The target is a DUF5666 domain-containing protein from a Verrucomicrobiota bacterium, possibly just one domain of it: MTTRALIFASAFCLTTLAFAQPTTNSPDPAAGAEMTGTIKEYTAGSALVLETLAPSEPVQFKLSKNVTYADKDGKTIEAAGLTMNQKVRVHYTKVGGDNVADKVTLIGN

The starting design is a 66-residue minibinder: SNEEREELEEEIRILEEELRMNQRALARALAAAAQGPSAEILEFIAMYQRNIRNFQAGILRRRLQQ

Modelled complex:
């Protein structure tokens, strides 16, 4: 007469997060993203290739026609201010599978 | 139209691949931080987390248009 209660803890999983205090999400249009890396190749007005921690392959960016460049203090600089081996942060969007950069910020060496 | 739906589906596939790449990158960065955190690795973690949120929002917005 006693029914065995079979509690199936199918645990899916776990835990996600408790310190999710996401601070401000930048509401980004169209899923823009950032990537930090070291400049491996650079063609002014055309293309930028970064070496990053991940992915392990170099990542190629097309430069938007209206791309802007800034130094680490946020001041606008010219495209000629970028050189090989500088560490930069790139803001980009995905357009048809391409990475299109619209801002490049120097962040150090 | 069918063309619009196909375009949204292709955009979603592209964003899903970027999402997976950032999730893998986040996992690697978390493992590296467990071996020895540094300010640089913590900045990578924060960057990948922001990218993941942005790609998730972009995917959701496109699914809602279908």
């Amino acid at each position: 007469m006693t029914t065995r209660a079979l509690i199936f803890a199918s645990a899916f999983c776990l835990t996600t997060l408790a310190f999710a205090q996401p601070t401000t999400n930048s509401p980004d249009p169209a899923a823009g993203a950032e990537m930090t890396g070291t400049i491996k190749e650079y063609t002014a007005g055309s293309a930028l290739v970064l070496e990053t921690l991940a992915p392990s392959e170099p990542v190629q960016f097309k430069l938007s026609k209206n791309v802007t460049y800034a130094d680490k203090d946020g001041k606008t600089i010219e495209a000629a201010g970028l050189t090989m081996n500088q560490k930069v942060r790139v803001h980009y969007t995905k357009v048809g599978g391409d990475n299109v950069a619209d801002k490049v910020t120097l962040i150090g060496n | 139209s069918n063309e619009e739906r196909e375009e949204l589906e292709e955009e979603i596939r592209i964003l899903e691949e970027e999402l997976r790449m950032n999730q893998r990158a986040l996992a690697r960065a978390l493992a590296a931080a467990a071996q020895g955190p540094s300010a640089e690795i913590l900045e990578f973690i924060a960057m990948y987390q922001r990218n993941i949120r942005n790609f998730q929002a972009g995917i959701l917005r496109r699914r809602l248009q279908q």

Two binder helices face the site. There the target offers strand residues 33 to 37, Lys87, Tyr92 and Lys94, along with loop residues 26 to 32, 52 to 55, 96 and 97. All structures and binding effects here are computed, not measured. Each round makes one replacement in the working design, the best binder so far, and is compared with it.

Q: Glu40, on the binder's second helix, forms a salt bridge with target Lys87. What does E40K do?

A: It is predicted to weaken binding, and the model cannot place the variant reliably. Two lysines probably repel where opposite charges attracted. Glu40 stays.

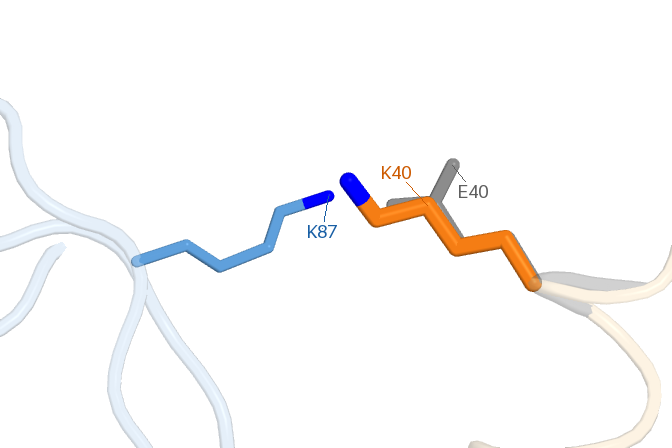
E40K overlaid on the earlier pose near Lys87, with the old side chain gray, the new one orange and target residues blue. Here and below, any dashes link polar atoms that lie close in one sampled model; only those that persist from model to model count as bonds in the text.

Q: Binder Arg53, on the second helix, has no consistent target contact. What follows from R53A?

A: Predicted binding is about the same, so Arg53 stays. Alanine has no consistent contact either, but the pose shifts. Binder Glu18 gains a hydrogen bond to target Tyr92, while binder Tyr48 loses one to the backbone of target Ala54, and these may offset each other.

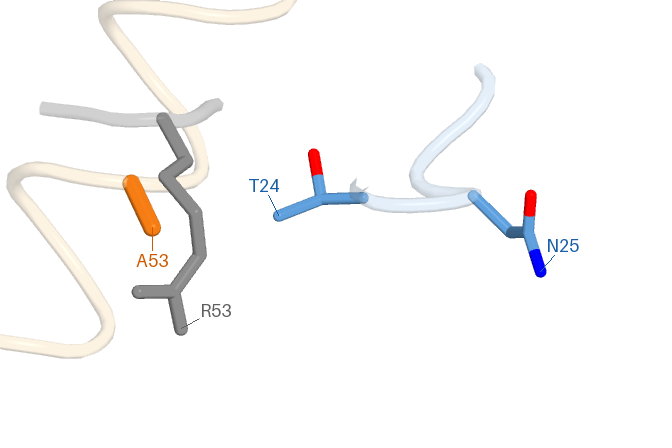
R53A beside target Thr24 and Asn25.

Q: Leu15, on the binder's first helix, rests against target Ala31. How does L15A fare?

A: The modelled interaction gets weaker, with no dependable pose. Alanine is probably too short to reach the loop, and leucine is retained.

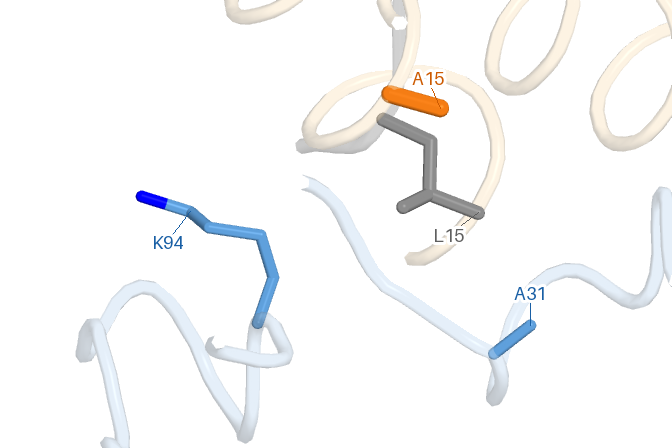
L15A with target Ala31 and Lys94.

Q: Asn51, on the binder's second helix, lies against target Ala33 and hydrogen-bonds to the backbone of target Glu34. What about N51H?

A: The variant is predicted to bind much more weakly, and its placement is uncertain. Histidine can also form hydrogen bonds, but its larger ring may not fit the geometry this strand requires. Asn51 remains.

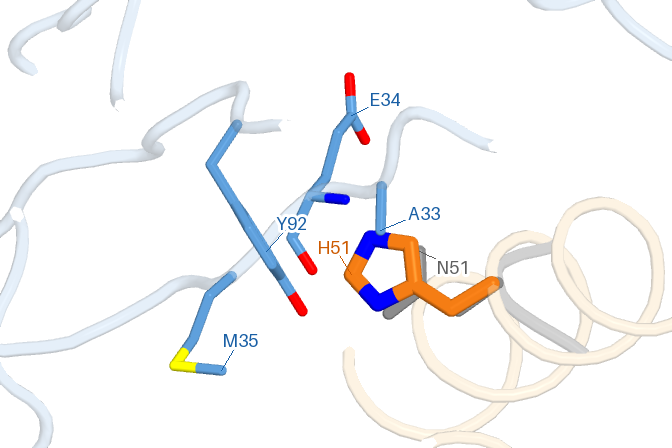
N51H laid onto the earlier pose, with target Ala33, Glu34, Met35 and Tyr92.

Q: Phe44, on the binder's second helix, covers target Thr36 and Leu53. What happens with F44D?

A: Predicted binding becomes far weaker, and no trustworthy pose emerges. A short, charged side chain likely cannot stand in for a broad ring on this largely nonpolar patch. The replacement is dropped.

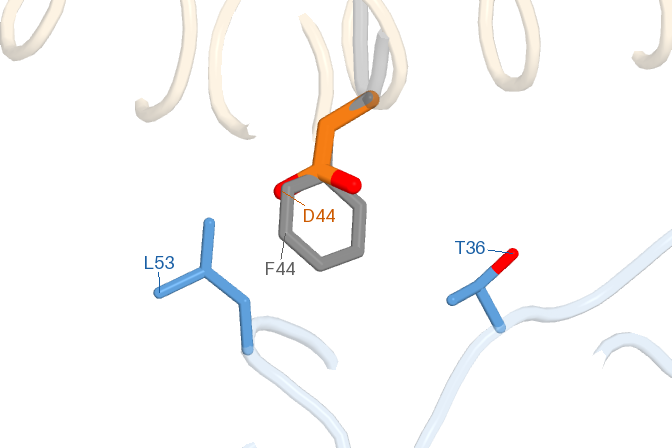
F44D overlaid on the earlier pose, with target Thr36 and Leu53.

Q: Asn54, on the binder's second helix, hydrogen-bonds to the backbone of target Gly32. What is the effect of N54D?

A: It is predicted to weaken binding and leaves the pose unresolved. Aspartate has nearly the same shape but cannot donate a hydrogen bond, so the backbone link may be lost. Asn54 stays.

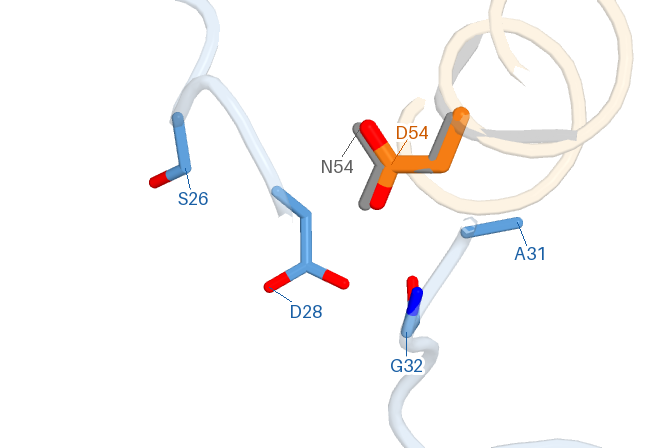
N54D laid onto the earlier pose, with target Ser26, Asp28, Ala31 and Gly32.

Q: Met47, on the binder's second helix, lies across target Glu34, Met35 and Thr36. How does M47L compare?

A: The modelled interaction gets much weaker, without a reliable pose, so methionine is kept. Both residues are hydrophobic, which suggests that shape matters: flexible, unbranched methionine may follow the strand where leucine cannot.

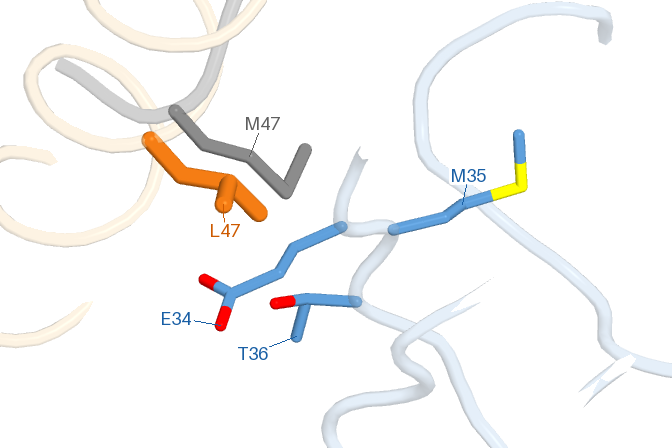
M47L with target Glu34, Met35 and Thr36.

Q: Arg61, late in the binder's second helix, only grazes target Asp28 and Ala30. What does R61A do?

A: The variant is predicted to bind more tightly and becomes the working design. Ala61 makes no lasting target contact, so the contacts do not explain the gain. Perhaps the long arginine hindered the loop from settling.

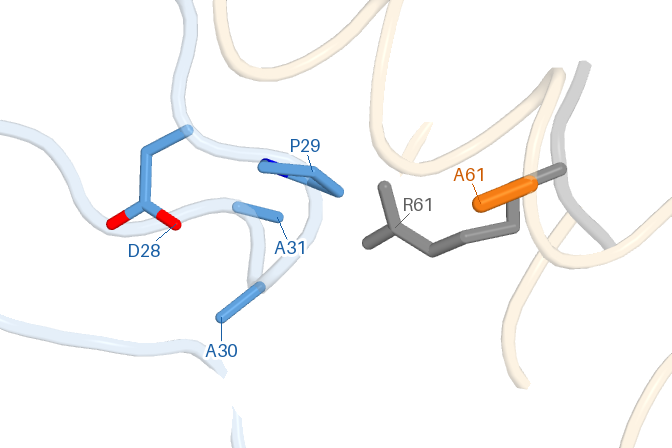
R61A beside target residues Asp28 to Ala31.

Q: In this working design, binder Asn54 touches target Pro27 and still bonds to the backbone of target Gly32. What comes of N54W?

A: It is predicted to bind more weakly and is set aside. Tryptophan lies against target Pro27 and Gly32, but the hydrogen bond is gone. Together with N54D, this suggests that the loop needs a small, well-placed donor more than extra surface.

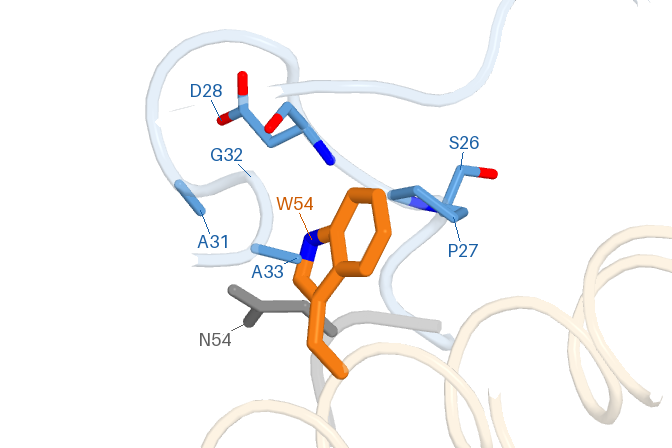
N54W among target Pro27, Asp28, Gly32 and their neighbors.

Q: Glu18, on the binder's first helix, lies along target Lys94 and forms a salt bridge with it. What about E18Q?

A: The replacement is predicted to weaken binding greatly, and the model finds no convincing pose. Glutamine keeps the size but removes the charge, pointing to the salt bridge as the likely need. Glu18 remains.

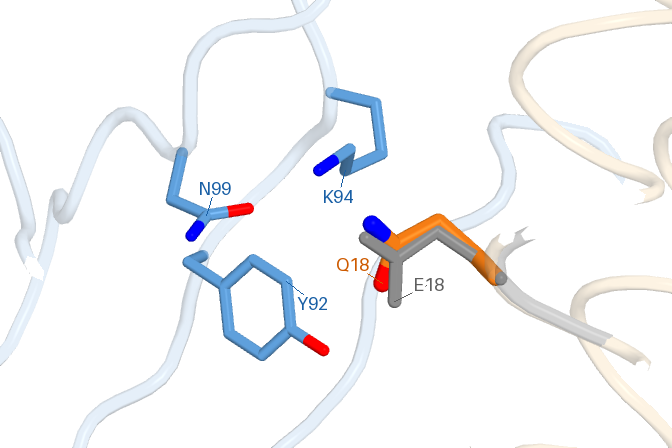
E18Q overlaid on the earlier pose, with target Tyr92, Lys94 and Asn99.

Q: Binder Phe44 still sits on target Thr36 and Leu53. How does F44Y fare?

A: The modelled interaction gets stronger, and Tyr44 joins Ala61 in the working design. Tyrosine covers the same two target residues, preserving the ring that aspartate lacked. Its hydroxyl may add a polar contact, although no new one is seen in this round.

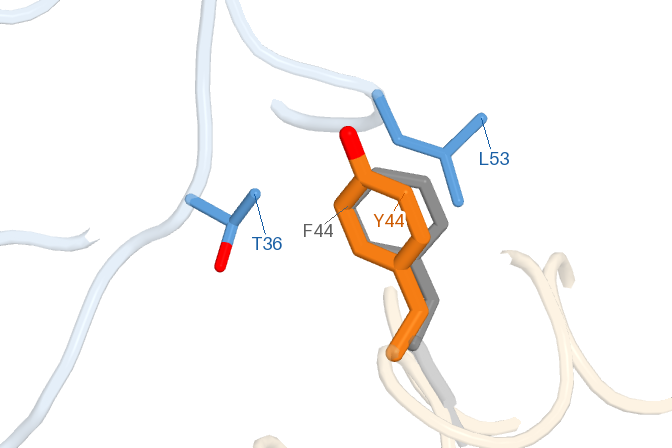
F44Y with target Thr36 and Leu53.

Q: Met21, on the binder's first helix, presses against target Pro55. What follows from M21I?

A: This variant is predicted to bind more weakly, so Met21 stays. Isoleucine only brushes the proline, probably because its shorter, branched side chain lacks the reach.

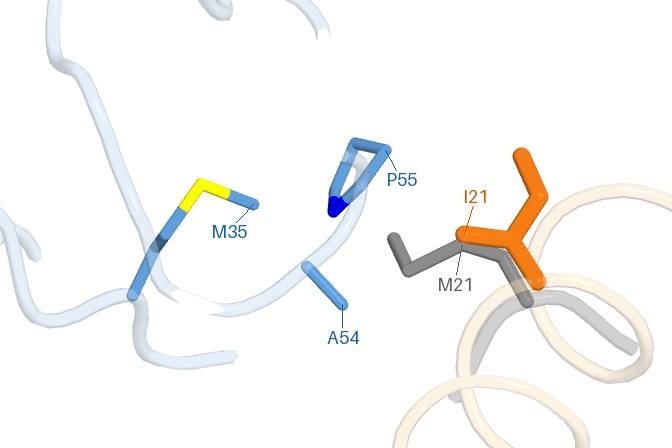
M21I with target Met35, Ala54 and Pro55.

Q: Gly58, on the binder's second helix, makes faint contact with target Pro29. What does G58V do?

A: The modelled interaction is essentially unchanged, and glycine is kept. Valine settles against target Ala30 and Ala31, and binder Glu18 gains contact with target Tyr92. However, binder Asn54 loses a hydrogen bond it has by now formed to the backbone of target Asp28, which may cancel those gains.

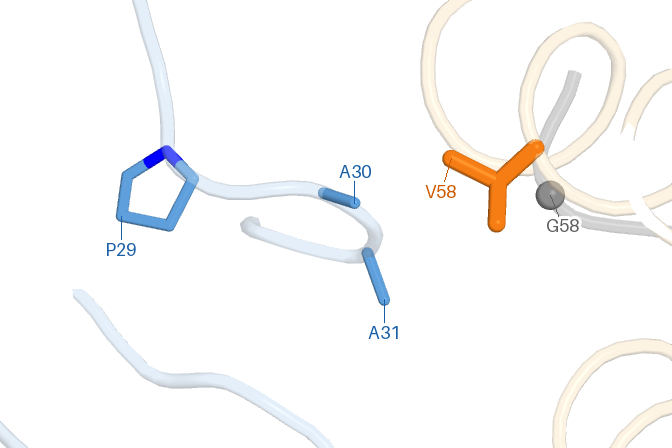
G58V with target Pro29, Ala30 and Ala31.

Q: Ala25, on the binder's first helix, just reaches target Ala54. What is the effect of A25E?

A: It is predicted to weaken binding sharply, leaving the pose in doubt. A larger, charged side chain may crowd this nonpolar loop, with no positive partner there. Ala25 remains.

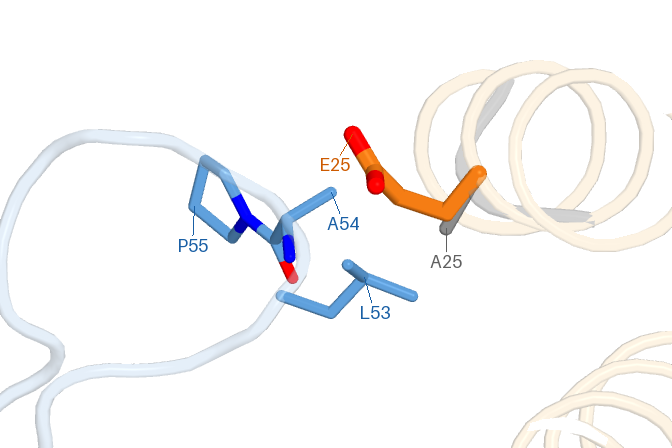
A25E laid onto the earlier pose, with target Leu53, Ala54 and Pro55.

Q: Ala32, near the end of the binder's first helix, has no regular target contact. What happens with A32M?

A: The variant is predicted to bind much more tightly and becomes the working design. Methionine reaches target Leu53, which binder Tyr44 also touches. Covering more of that hydrophobic side chain is the likely benefit.

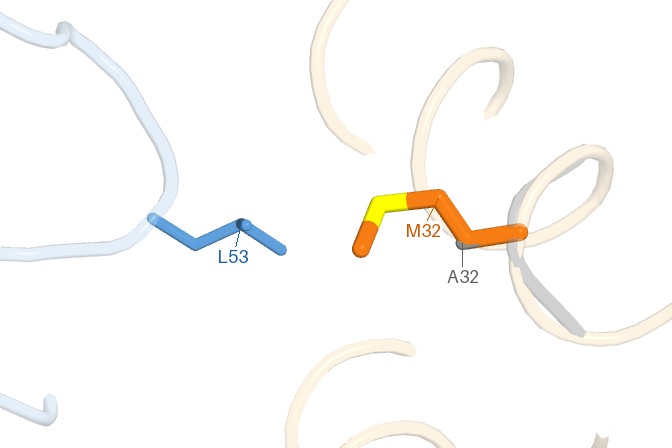
A32M with target Leu53, the old binder laid onto the new pose.

Q: Asn22, on the binder's first helix, makes no persistent target contact. How does N22Q compare?

A: Predicted binding stays about level, so Asn22 is kept. The longer glutamine forms a hydrogen bond to target Tyr92, but this may do little more than replace bonds to water.

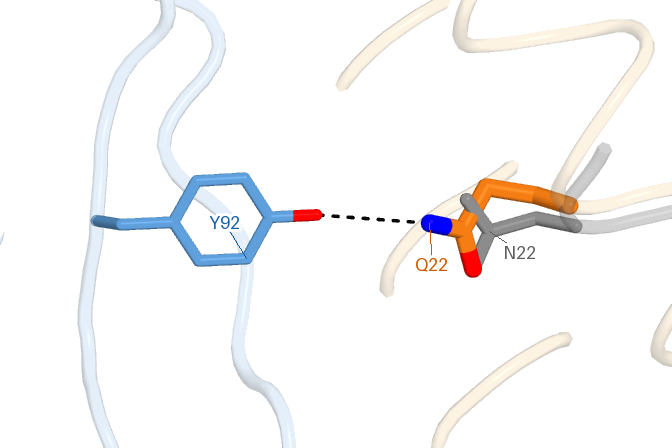
N22Q with target Tyr92.

The best design overall carries R61A, F44Y and A32M: SNEEREELEEEIRILEEELRMNQRALARALAMAAQGPSAEILEYIAMYQRNIRNFQAGILARRLQQ

It is predicted to bind much more tightly than the start, with a confidently modelled interface. In this complex, binder Tyr44 hydrogen-bonds to the backbone of target Thr36, and binder Arg28 and Arg62 bond to the backbones of target Leu53 and Pro29, respectively.

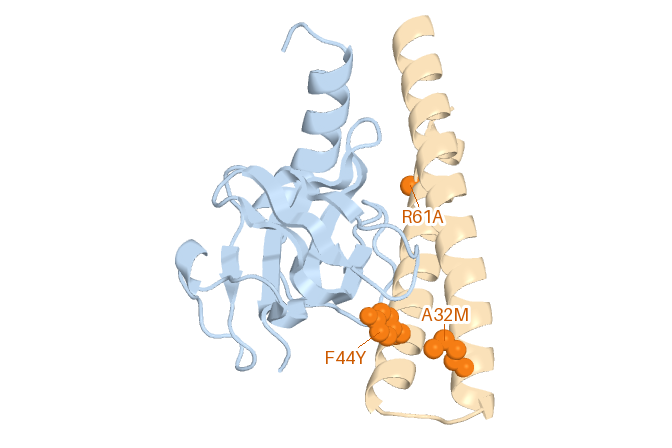
The final complex, with the target pale blue, the binder pale orange and side chains that differ from the start as orange spheres.

For this target, the predictions favor acidic residues at binder positions 18 and 40, facing target Lys94 and Lys87. They favor asparagines at 51 and 54 to hydrogen-bond with the target backbone at Glu34, Gly32 and Asp28. Nonpolar contacts work best with the right reach and shape: binder Met47 across target residues 34 to 36, Leu15 on target Ala31, Met21 on target Pro55, and Tyr44 and Met32 together on target Leu53. Alanine is preferred to glutamate at binder position 25 and to arginine at 61.

The predictions argue against neutralizing binder Glu18, reversing the charge of Glu40, putting acids against the target's nonpolar Leu53 to Pro55 loop, or trading the two asparagines for rings or, at 54, an acid. Even similar-looking swaps, such as branched residues for binder Met21 or Met47, weaken modelled binding, and an added contact does not by itself ensure a gain.